The site on the HEAT repeat domain-containing protein from Emergencia timonensis posed a problem of mixed chemistry. Its helices presented aromatic and aliphatic side chains among acidic and basic ones, so a binder had to cover nonpolar surface while accommodating charges of both signs. Substitutions in an 83-residue minibinder were examined in successive rounds, each made on the best design so far, termed the parent. All structures and binding effects were predicted by computation, and none was measured experimentally.

Target sequence: MSLQRLKKLCRDDDYYVRYFAIQSFCDVFTRIHGQTAEAKQILITFLQKLIIEEEAGLVRLAIYKGLFLCGDSDASAKIVSLLVDAMKKNDNRFISPALNILCEMTDILPNDLRKQVEFYMGEI

Starting binder sequence: SREEEEEALKVRLKEAAVELAAVLFRAIANGDEDDDAIEAIFESSASSILSLASSFPSLRRRLRRFFRDLRFFLRERRRERRR

This is the structural model for those sequences.
Amino acid sequence: MSLQRLKKLCRDDDYYVRYFAIQSFCDVFTRIHGQTAEAKQILITFLQKLIIEEEAGLVRLAIYKGLFLCGDSDASAKIVSLLVDAMKKNDNRFISPALNILCEMTDILPNDLRKQVEFYMGEI
Amino acid sequence: SREEEEEALKVRLKEAAVELAAVLFRAIANGDEDDDAIEAIFESSASSILSLASSFPSLRRRLRRFFRDLRFFLRERRRERRR
């Protein structure tokens, strides 16, 4: 029941709601079903369907975070790209959430992406 | 078992936090409440959820971050609504 409600909120009309719901859905799904390859693949499939339809950068950031945590190696580069774009636009509503997400991921990022993140954090 | 009951409570607290966000953003969009009422509902509800999370320090820390972001985005949404 609870996953079904969160899943519905991942497609809510309000992009802030989608942002929060996607992160919570991924966390709750993982707690219930574990981190098996099968569970991760189900999550990847769900998130890939969402990313096709999603236009809001903040929500796309949350989707890429979920994909990265499921082992999608391309997702971290997408997160860095979104951060770079937000910094160019000086969009503080987006920069802070993006940095917080990347900080959570720093220890598990590929070395070249970690260096890029550290470079951008030094520029701030 | 106690472990199963604790995990179920953690899940319900995460759901409650997201449901709170959905209710508040909808109230702003519909004009159902003024800004002071939105803020009061947010602070009261967030405090209650954090209190229920007191036995789960890791979850409590994540919920504090969640509510910090929610507070910021609610203020941004109210600014966007005042065109």
């Amino acid at each position: 029941m609870s996953l079904q409600r969160l899943k519905k909120l991942c497609r809510d009309d309000d992009y802030y709601v989608r942002y929060f719901a996607i992160q919570s859905f991924c966390d709750v799904f993982t707690r219930i079903h574990g981190q098996t390859a099968e569970a991760k693949q189900i999550l990847i499939t769900f998130l890939q369907k969402l990313i096709i339809e999603e236009e809001a950068g903040l929500v796309r950031l949350a989707i890429y975070k979920g994909l990265f945590l499921c082992g999608d190696s391309d997702a971290s580069a997408k997160i860095v790209s979104l951060l770079v774009d937000a910094m160019k636009k000086n969009d503080n509503r987006f920069i802070s959430p993006a940095l917080n997400i990347l900080c959570e991921m720093t220890d598990i990022l590929p070395n070249d992406l970690r260096k890029q993140v550290e470079f951008y954090m030094g520029e701030i | 078992s106690r472990e199963e009951e604790e995990e179920a409570l953690k899940v319900r607290l995460k759901e409650a936090a997201v449901e709170l966000a959905a209710v508040l953003f909808r109230a702003i969009a519909n004009g159902d409440e003024d800004d002071d009422a939105i803020e009061a509902i947010f602070e009261s509800s967030a405090s209650s959820i954090l209190s229920l999370a007191s036995s789960f320090p890791s979850l409590r820390r994540r919920l504090r971050r969640f509510f910090r972001d929610l507070r910021f985005f609610l203020r941004e949404r109210r600014r966007e609504r005042r065109r």

Round 1 combined R12E in binder helix 1 with F73H in helix 3. Arg12 had no persistent target contact, whereas Phe73 lay against target Tyr16, Tyr19, Phe20, Leu58 and Pro97. The pair was read as a loss in predicted affinity, and the starting design was retained. The variant could not be placed reliably on the target, and the effects of the two substitutions could not be separated.

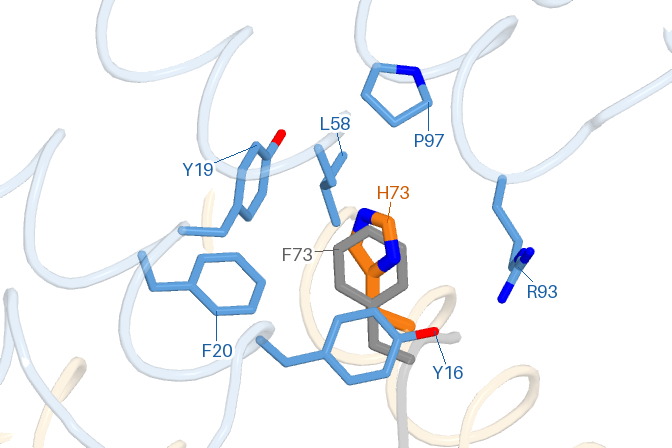
F73H beside target Tyr16, Tyr19, Phe20, Leu58 and Pro97, with the old side chain gray, the new one orange and target residues blue. These views use one predicted model apiece and draw its polar contacts as dashes; the text goes by what most predictions agree on, which may be fewer bonds.

Round 2 introduced K14F in helix 1. Lys14 had touched target Asp27, Val28 and Arg31, forming a salt bridge with the aspartate but sitting near the arginine's like charge. The binder carrying K14F was predicted to outperform the parent by a wide margin and replaced it. Phe14 rested on target Ser24, Asp27 and Val28, while binder Glu15 lost its hydrogen bond to target Ser2. Nonpolar burial and reduced repulsion near Arg31 probably outweighed the lost polar interactions.

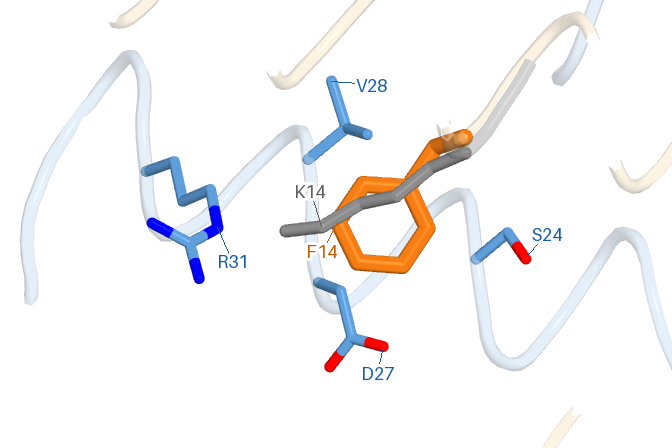
K14F with target Ser24, Asp27, Val28 and Arg31.

Round 3 tested F73H alone, replacing the ring seated among target Tyr16, Tyr19, Phe20, Leu58 and Pro97. The substitution seemed to diminish computed affinity sharply and was dropped. His73 still reached Tyr16, Phe20 and Leu58, but not Tyr19 or Pro97. The smaller, more polar imidazole was probably a poor fit for this largely hydrophobic patch.

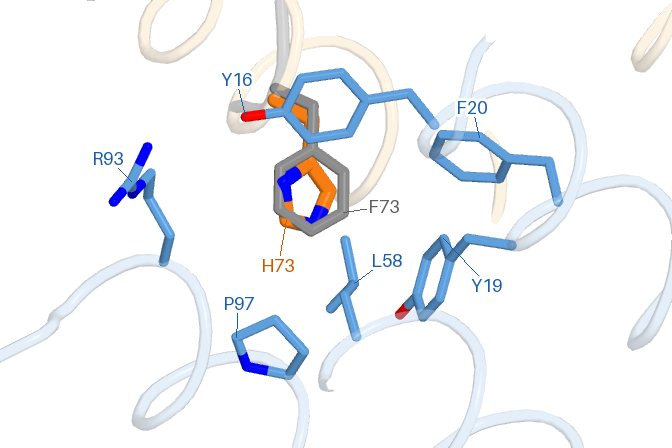
F73H amid target Tyr16, Tyr19, Phe20, Leu58 and Pro97.

Round 4 paired D69A with L70M in helix 3, where both original residues leaned on target Phe20. The predicted consequence for complex formation was a large loss, and the parent stood. Ala69 and Met70 both still met Phe20, although binder Phe14 lost contact with target Ser24. The fit around Phe20 may have changed, but the contacts did not explain the size of the loss.

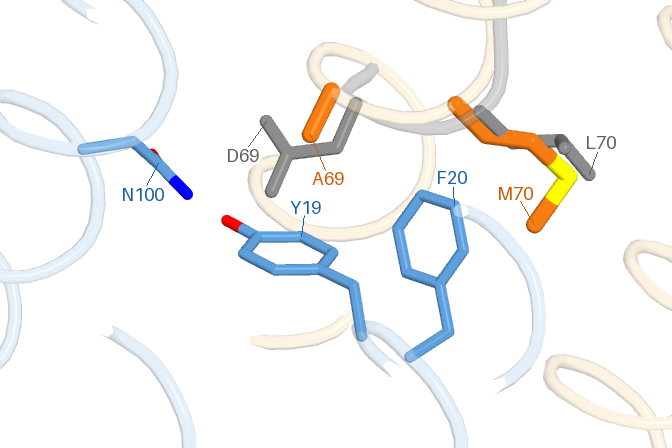
D69A and L70M near target Tyr19, Phe20 and Asn100.

Round 5 made F25W in helix 1, where Phe25 contacted target Tyr16, Val17 and Phe20. The result was predicted to be a far worse binder and was discarded. No dependable bound arrangement emerged. The larger indole may have been too bulky for a space that accommodated a phenyl ring.

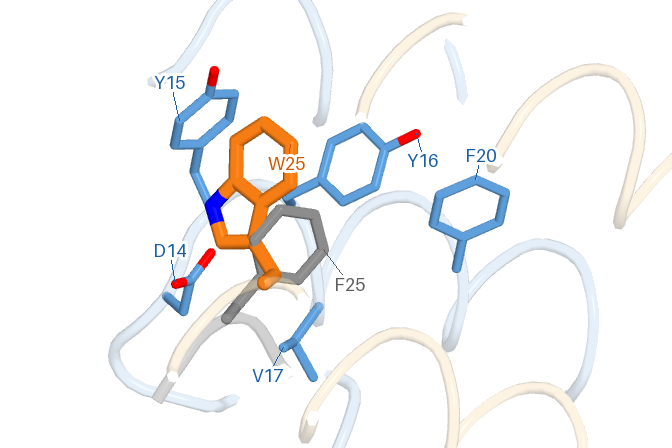
F25W beside target Tyr16, Val17 and Phe20.

Round 6 combined D34P with F73H. Binder Asp34 lay in a loop without sustained target contact, while Phe73 occupied the patch around target Tyr16 and Phe20. The computed reading was a large loss in affinity, so neither substitution was kept. Pro34 made no lasting contact, and His73 again failed to reach target Tyr19 and Pro97. Given round 3, the histidine was probably sufficient to explain the loss.

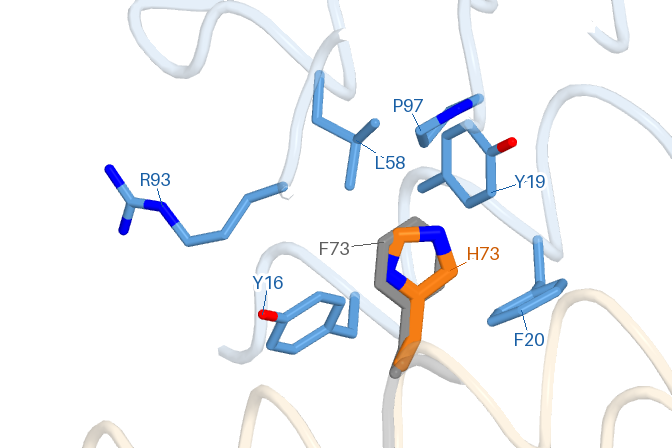
F73H facing target Tyr16, Tyr19, Phe20, Leu58 and Pro97.

Round 7 introduced V11I in helix 1, where Val11 met target Val28 and Ile32. The binder carrying it roughly matched the parent in predicted binding, and valine was retained. Ile11 touched the same residues, while binder Phe14 lost its contact with target Ser24. The extra carbon was apparently tolerated without finding a new partner.

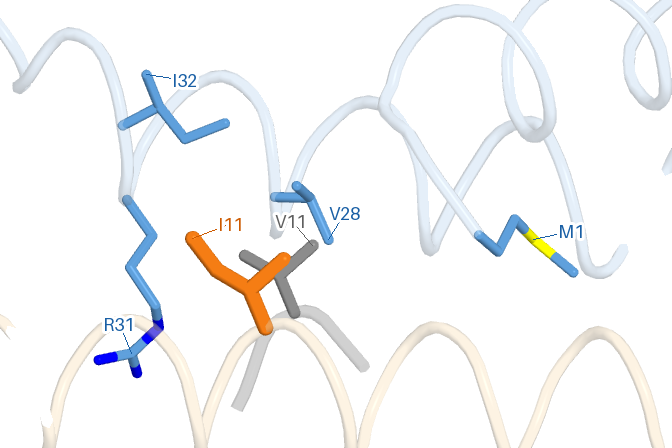
V11I with target Val28, Arg31 and Ile32.

Round 8 coupled V11A with L59M. Val11 sat against target Val28 and Ile32, and Leu59 in helix 3 only grazed target Arg31. The pair appeared to weaken modelled affinity greatly and was rejected. Ala11 kept Val28 but lost Ile32, while Met59 remained marginal. Elsewhere, binder Phe25 lost contact with target Phe20, and binder Arg62 approached the like charge of Arg31. Reduced nonpolar coverage at position 11 was a plausible cause, though it was not isolated.

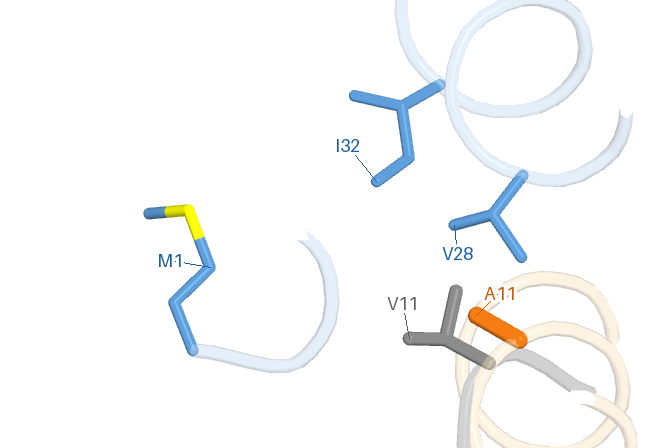
V11A near target Met1, Val28 and Ile32.

Round 9 made E7R and R26M in helix 1. Glu7 had only brushed target Arg31, as Arg26 had target Asp12. The expected effect on complex formation was a large loss, leaving the parent unchanged. Arg7 lay against target Arg31 and Ile32, Met26 had no stable contact, and binder Phe14 lost target Asp27. Placing one arginine against another may have been costly, although R26M could also have contributed.

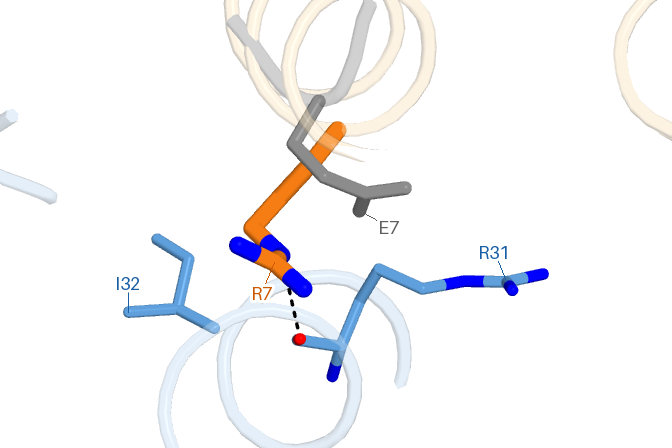
E7R beside target Arg31 and Ile32.

Round 10 combined A22G in helix 1 with D69S in helix 3. Ala22 had touched target Val17, and Asp69 target Phe20. The variant was computed to be a much poorer binder and was set aside. Its position on the target was uncertain, so new contacts could not be assigned. Glycine removes a methyl group and tends to destabilize helices, but the serine could not be excluded as a cause.

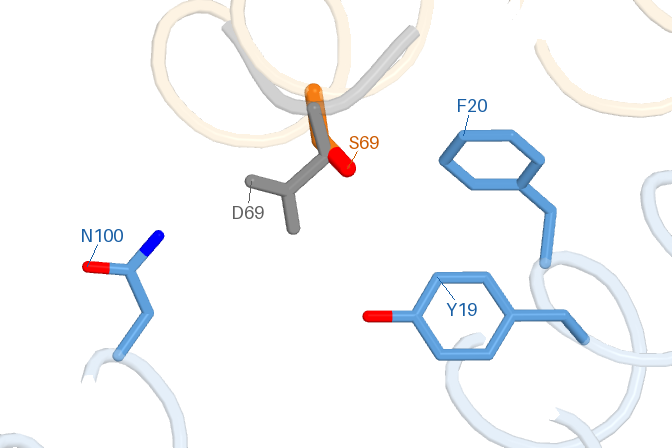
D69S with target Tyr19, Phe20 and Asn100.

Round 11 tested F72M in helix 3, where Phe72 lay against target Arg93. The assessment was a loss in predicted affinity, and phenylalanine stayed. Met72 contacted target Pro97 instead, and binder Glu80 lost a hydrogen bond to target Tyr16. A flexible thioether may have been an inadequate replacement for a flat ring beside arginine.

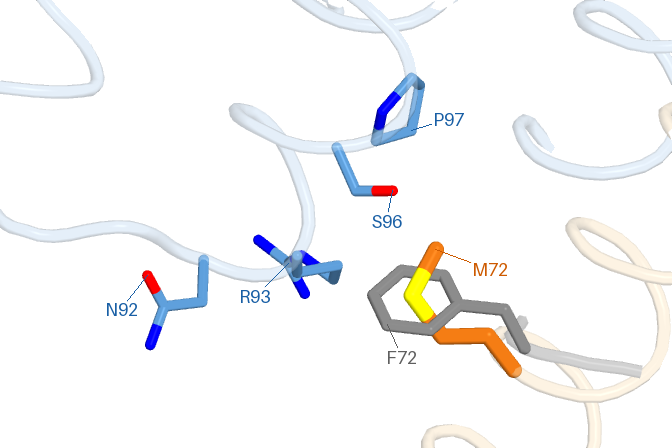
F72M among target Asn92, Arg93, Ser96 and Pro97.

Round 12 applied F72L to the same ring beside target Arg93. The binder carrying leucine was predicted to underperform the parent and was not kept. Leu72 made only glancing contact with target Asn92, Arg93, Ser96 and Pro97. New interactions elsewhere, including a salt bridge from binder Arg62 to target Glu104, did not compensate. Together with F72M, this suggested that aromatic shape mattered here beyond hydrophobicity alone.

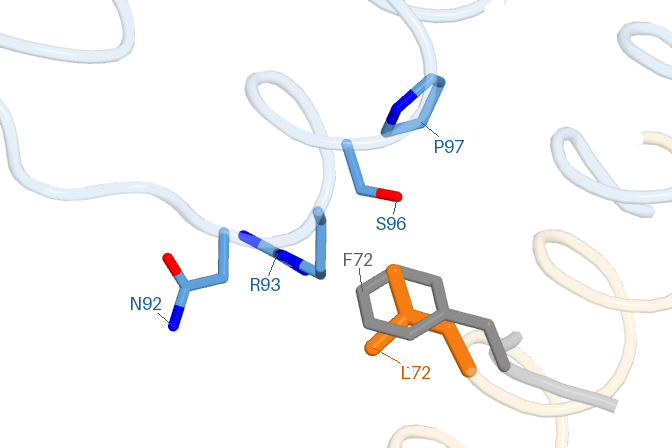
F72L among target Asn92, Arg93, Ser96 and Pro97.

Round 13 introduced E3R and E7D near the start of helix 1. Glu3 had no regular target contact, and Glu7 scarcely reached target Arg31. The pair seemed to enhance predicted affinity and was carried forward with K14F as the new parent. Asp7 formed a salt bridge with Arg31, while Arg3 lay against that residue and hydrogen-bonded to its backbone despite their like charges. Binder Glu6 also paired with Arg31, and binder Lys10 with target Asp27. This polar network probably accounted for the gain, which could not be assigned to either substitution alone.

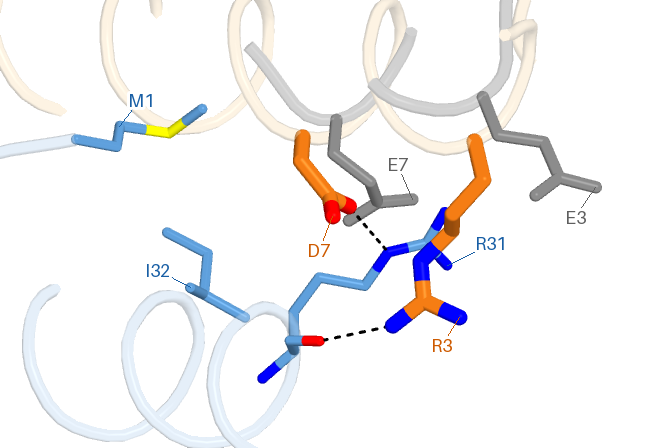
E3R and E7D near target Met1, Arg31 and Ile32.

Round 14 reversed a charge in helix 1 with K10E. Lys10 had run alongside target Asp27, Val28 and Arg31, forming a salt bridge with Asp27. The modelled consequence for complex formation was negligible, and lysine remained. Glu10 kept contact with Val28 and Arg31 but placed a negative charge near Asp27. With opposite target charges adjacent, either sign may have met offsetting attraction and repulsion.

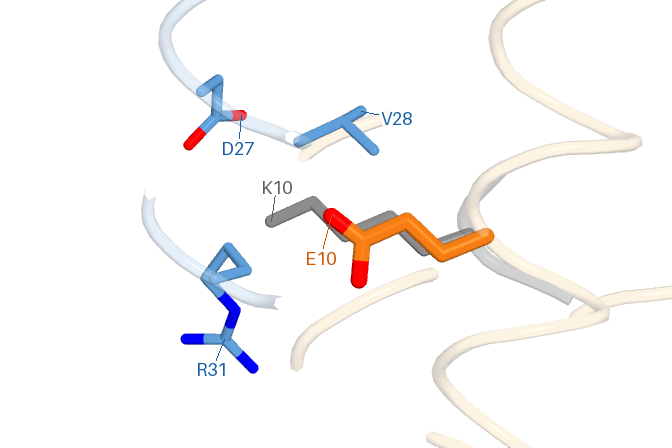
K10E beside target Asp27, Val28 and Arg31.

Round 15 combined E15D in helix 1 with R62K in helix 3. Glu15 had touched target Arg5 and Leu6, and Arg62 had formed a salt bridge with target Asp27. The change was predicted to be about neutral and was not adopted. Asp15 retained only Arg5, Lys62 preserved the salt bridge, and binder Phe72 regained a contact with target Arg93 that this parent lacked. Conserving both charges probably limited the effect.

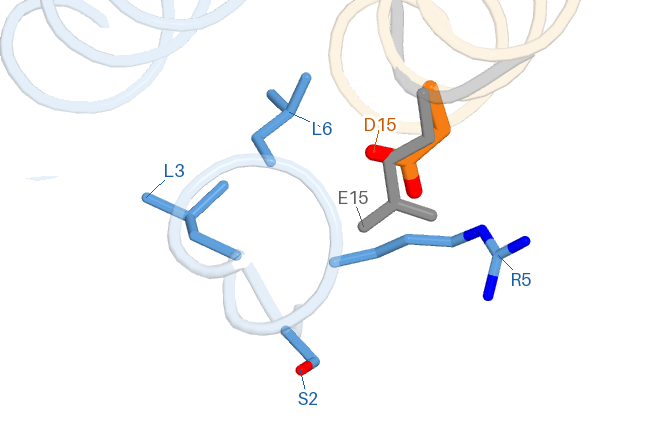
E15D with target Ser2, Leu3, Arg5 and Leu6.

Round 16 paired K10W with L70V. Lys10 had spanned target Asp27, Val28 and Arg31, while Leu70 rested on target Phe20. The reading was no real difference in computed affinity, so the parent was kept. Trp10 covered the same residues without the salt bridge to Asp27, and Val70 still reached Phe20. This again suggested that the bridge was dispensable, although opposing effects could have cancelled.

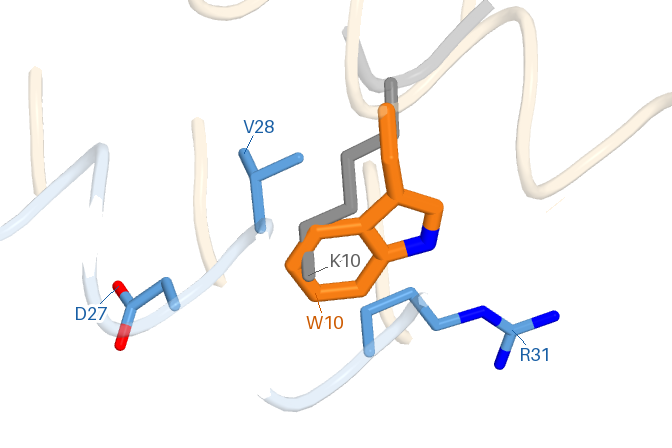
K10W against target Asp27, Val28 and Arg31.

Round 17 made E15K and F73W. Glu15 adjoined target Arg5 and Leu6, and Phe73 sat among target Tyr16, Tyr19, Phe20, Leu58 and Pro97. The pair appeared to reduce predicted affinity severely and was dropped. No trustworthy complex was obtained. Crowding by the indole and repulsion between binder Lys15 and target Arg5 were both possible explanations.

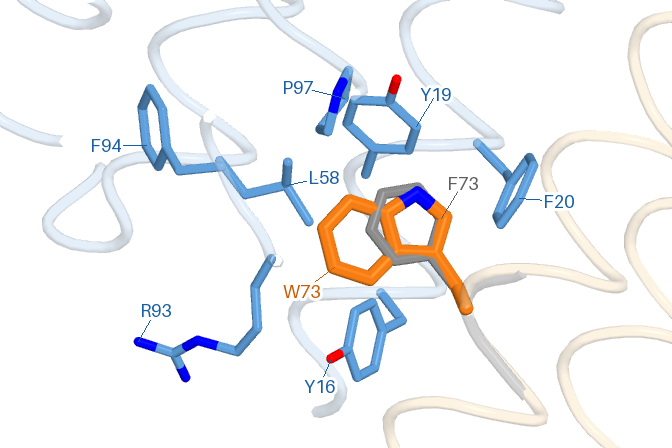
F73W, with the variant laid onto the parent's pose, near target Tyr16, Tyr19, Phe20, Leu58 and Pro97.

Round 18 combined R3N with E19D in helix 1. Arg3 had hydrogen-bonded to the backbone of target Arg31, and Glu19 had formed a salt bridge with target Arg5. Complex formation was predicted to be essentially unaffected, and the parent stood. Asp19 kept the salt bridge, whereas Asn3 only skimmed Arg31. This tolerance hinted that Asp7 had mattered more than Arg3 in round 13, without establishing it.

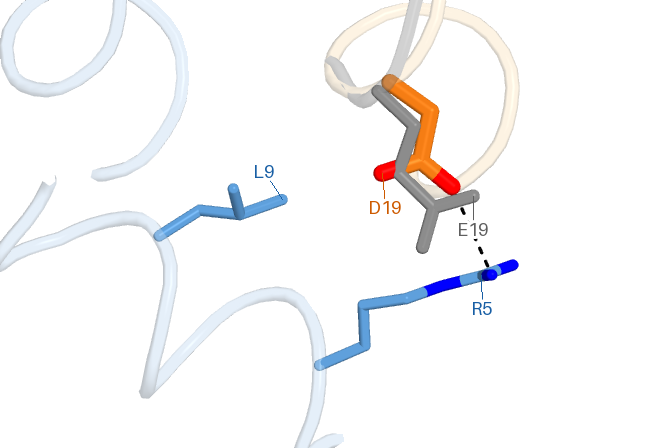
E19D beside target Arg5 and Leu9.

Round 19 tested F66Y in helix 3, where Phe66 met target Phe20. The variant was predicted to be a far weaker binder and was rejected. Tyr66 still touched Phe20, but packing was lost between binder Val11 and target Leu3, binder Arg62 and target Asp27, and binder Glu80 and target Tyr16. The added hydroxyl may have been costly to bury or may have shifted the helices.

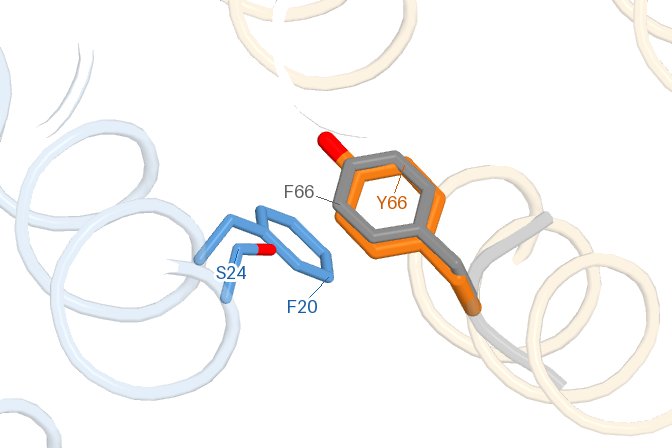
F66Y with target Phe20 and Ser24.

The best design overall came from round 13 and carried E3R, E7D and K14F. It was predicted to bind far better than the starting design, and its interface was modelled with confidence.

Final binder sequence: SRREEEDALKVRLFEAAVELAAVLFRAIANGDEDDDAIEAIFESSASSILSLASSFPSLRRRLRRFFRDLRFFLRERRRERRR

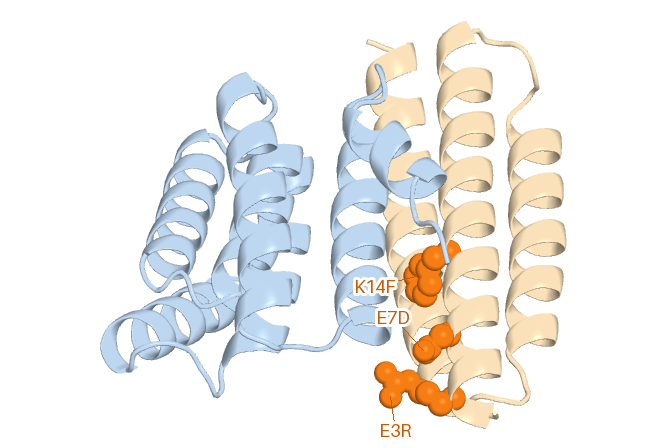
The whole final complex, with the target pale blue, the binder pale orange and the side chains from E3R, E7D and K14F as orange spheres.

Overall, the predictions favored a closely fitted nonpolar face built from binder helices 1 and 3. Phenylalanine was preferred at position 14 against target Ser24 and Val28, and at positions 25, 66 and 73 around target Phe20. It was also preferred to methionine or leucine at position 72, near target Arg93. Position 11 accepted valine or isoleucine against target Val28 and Ile32. At the polar edge, the favored arrangement placed binder Glu6 and Asp7 beside target Arg31. Binder positions 3 and 10 tolerated varied side chains, and positions 15, 19 and 62 tolerated substitutions that conserved charge.

The predictions argued against histidine at position 73, tryptophan at 25 and tyrosine at 66, indicating that aromatic rings were not interchangeable at this site. Alanine at 11, arginine at 7, glycine at 22, lysine at 15, methionine at 70, tryptophan at 73 and replacements of binder Asp69 also warranted caution, although each was examined only alongside another substitution.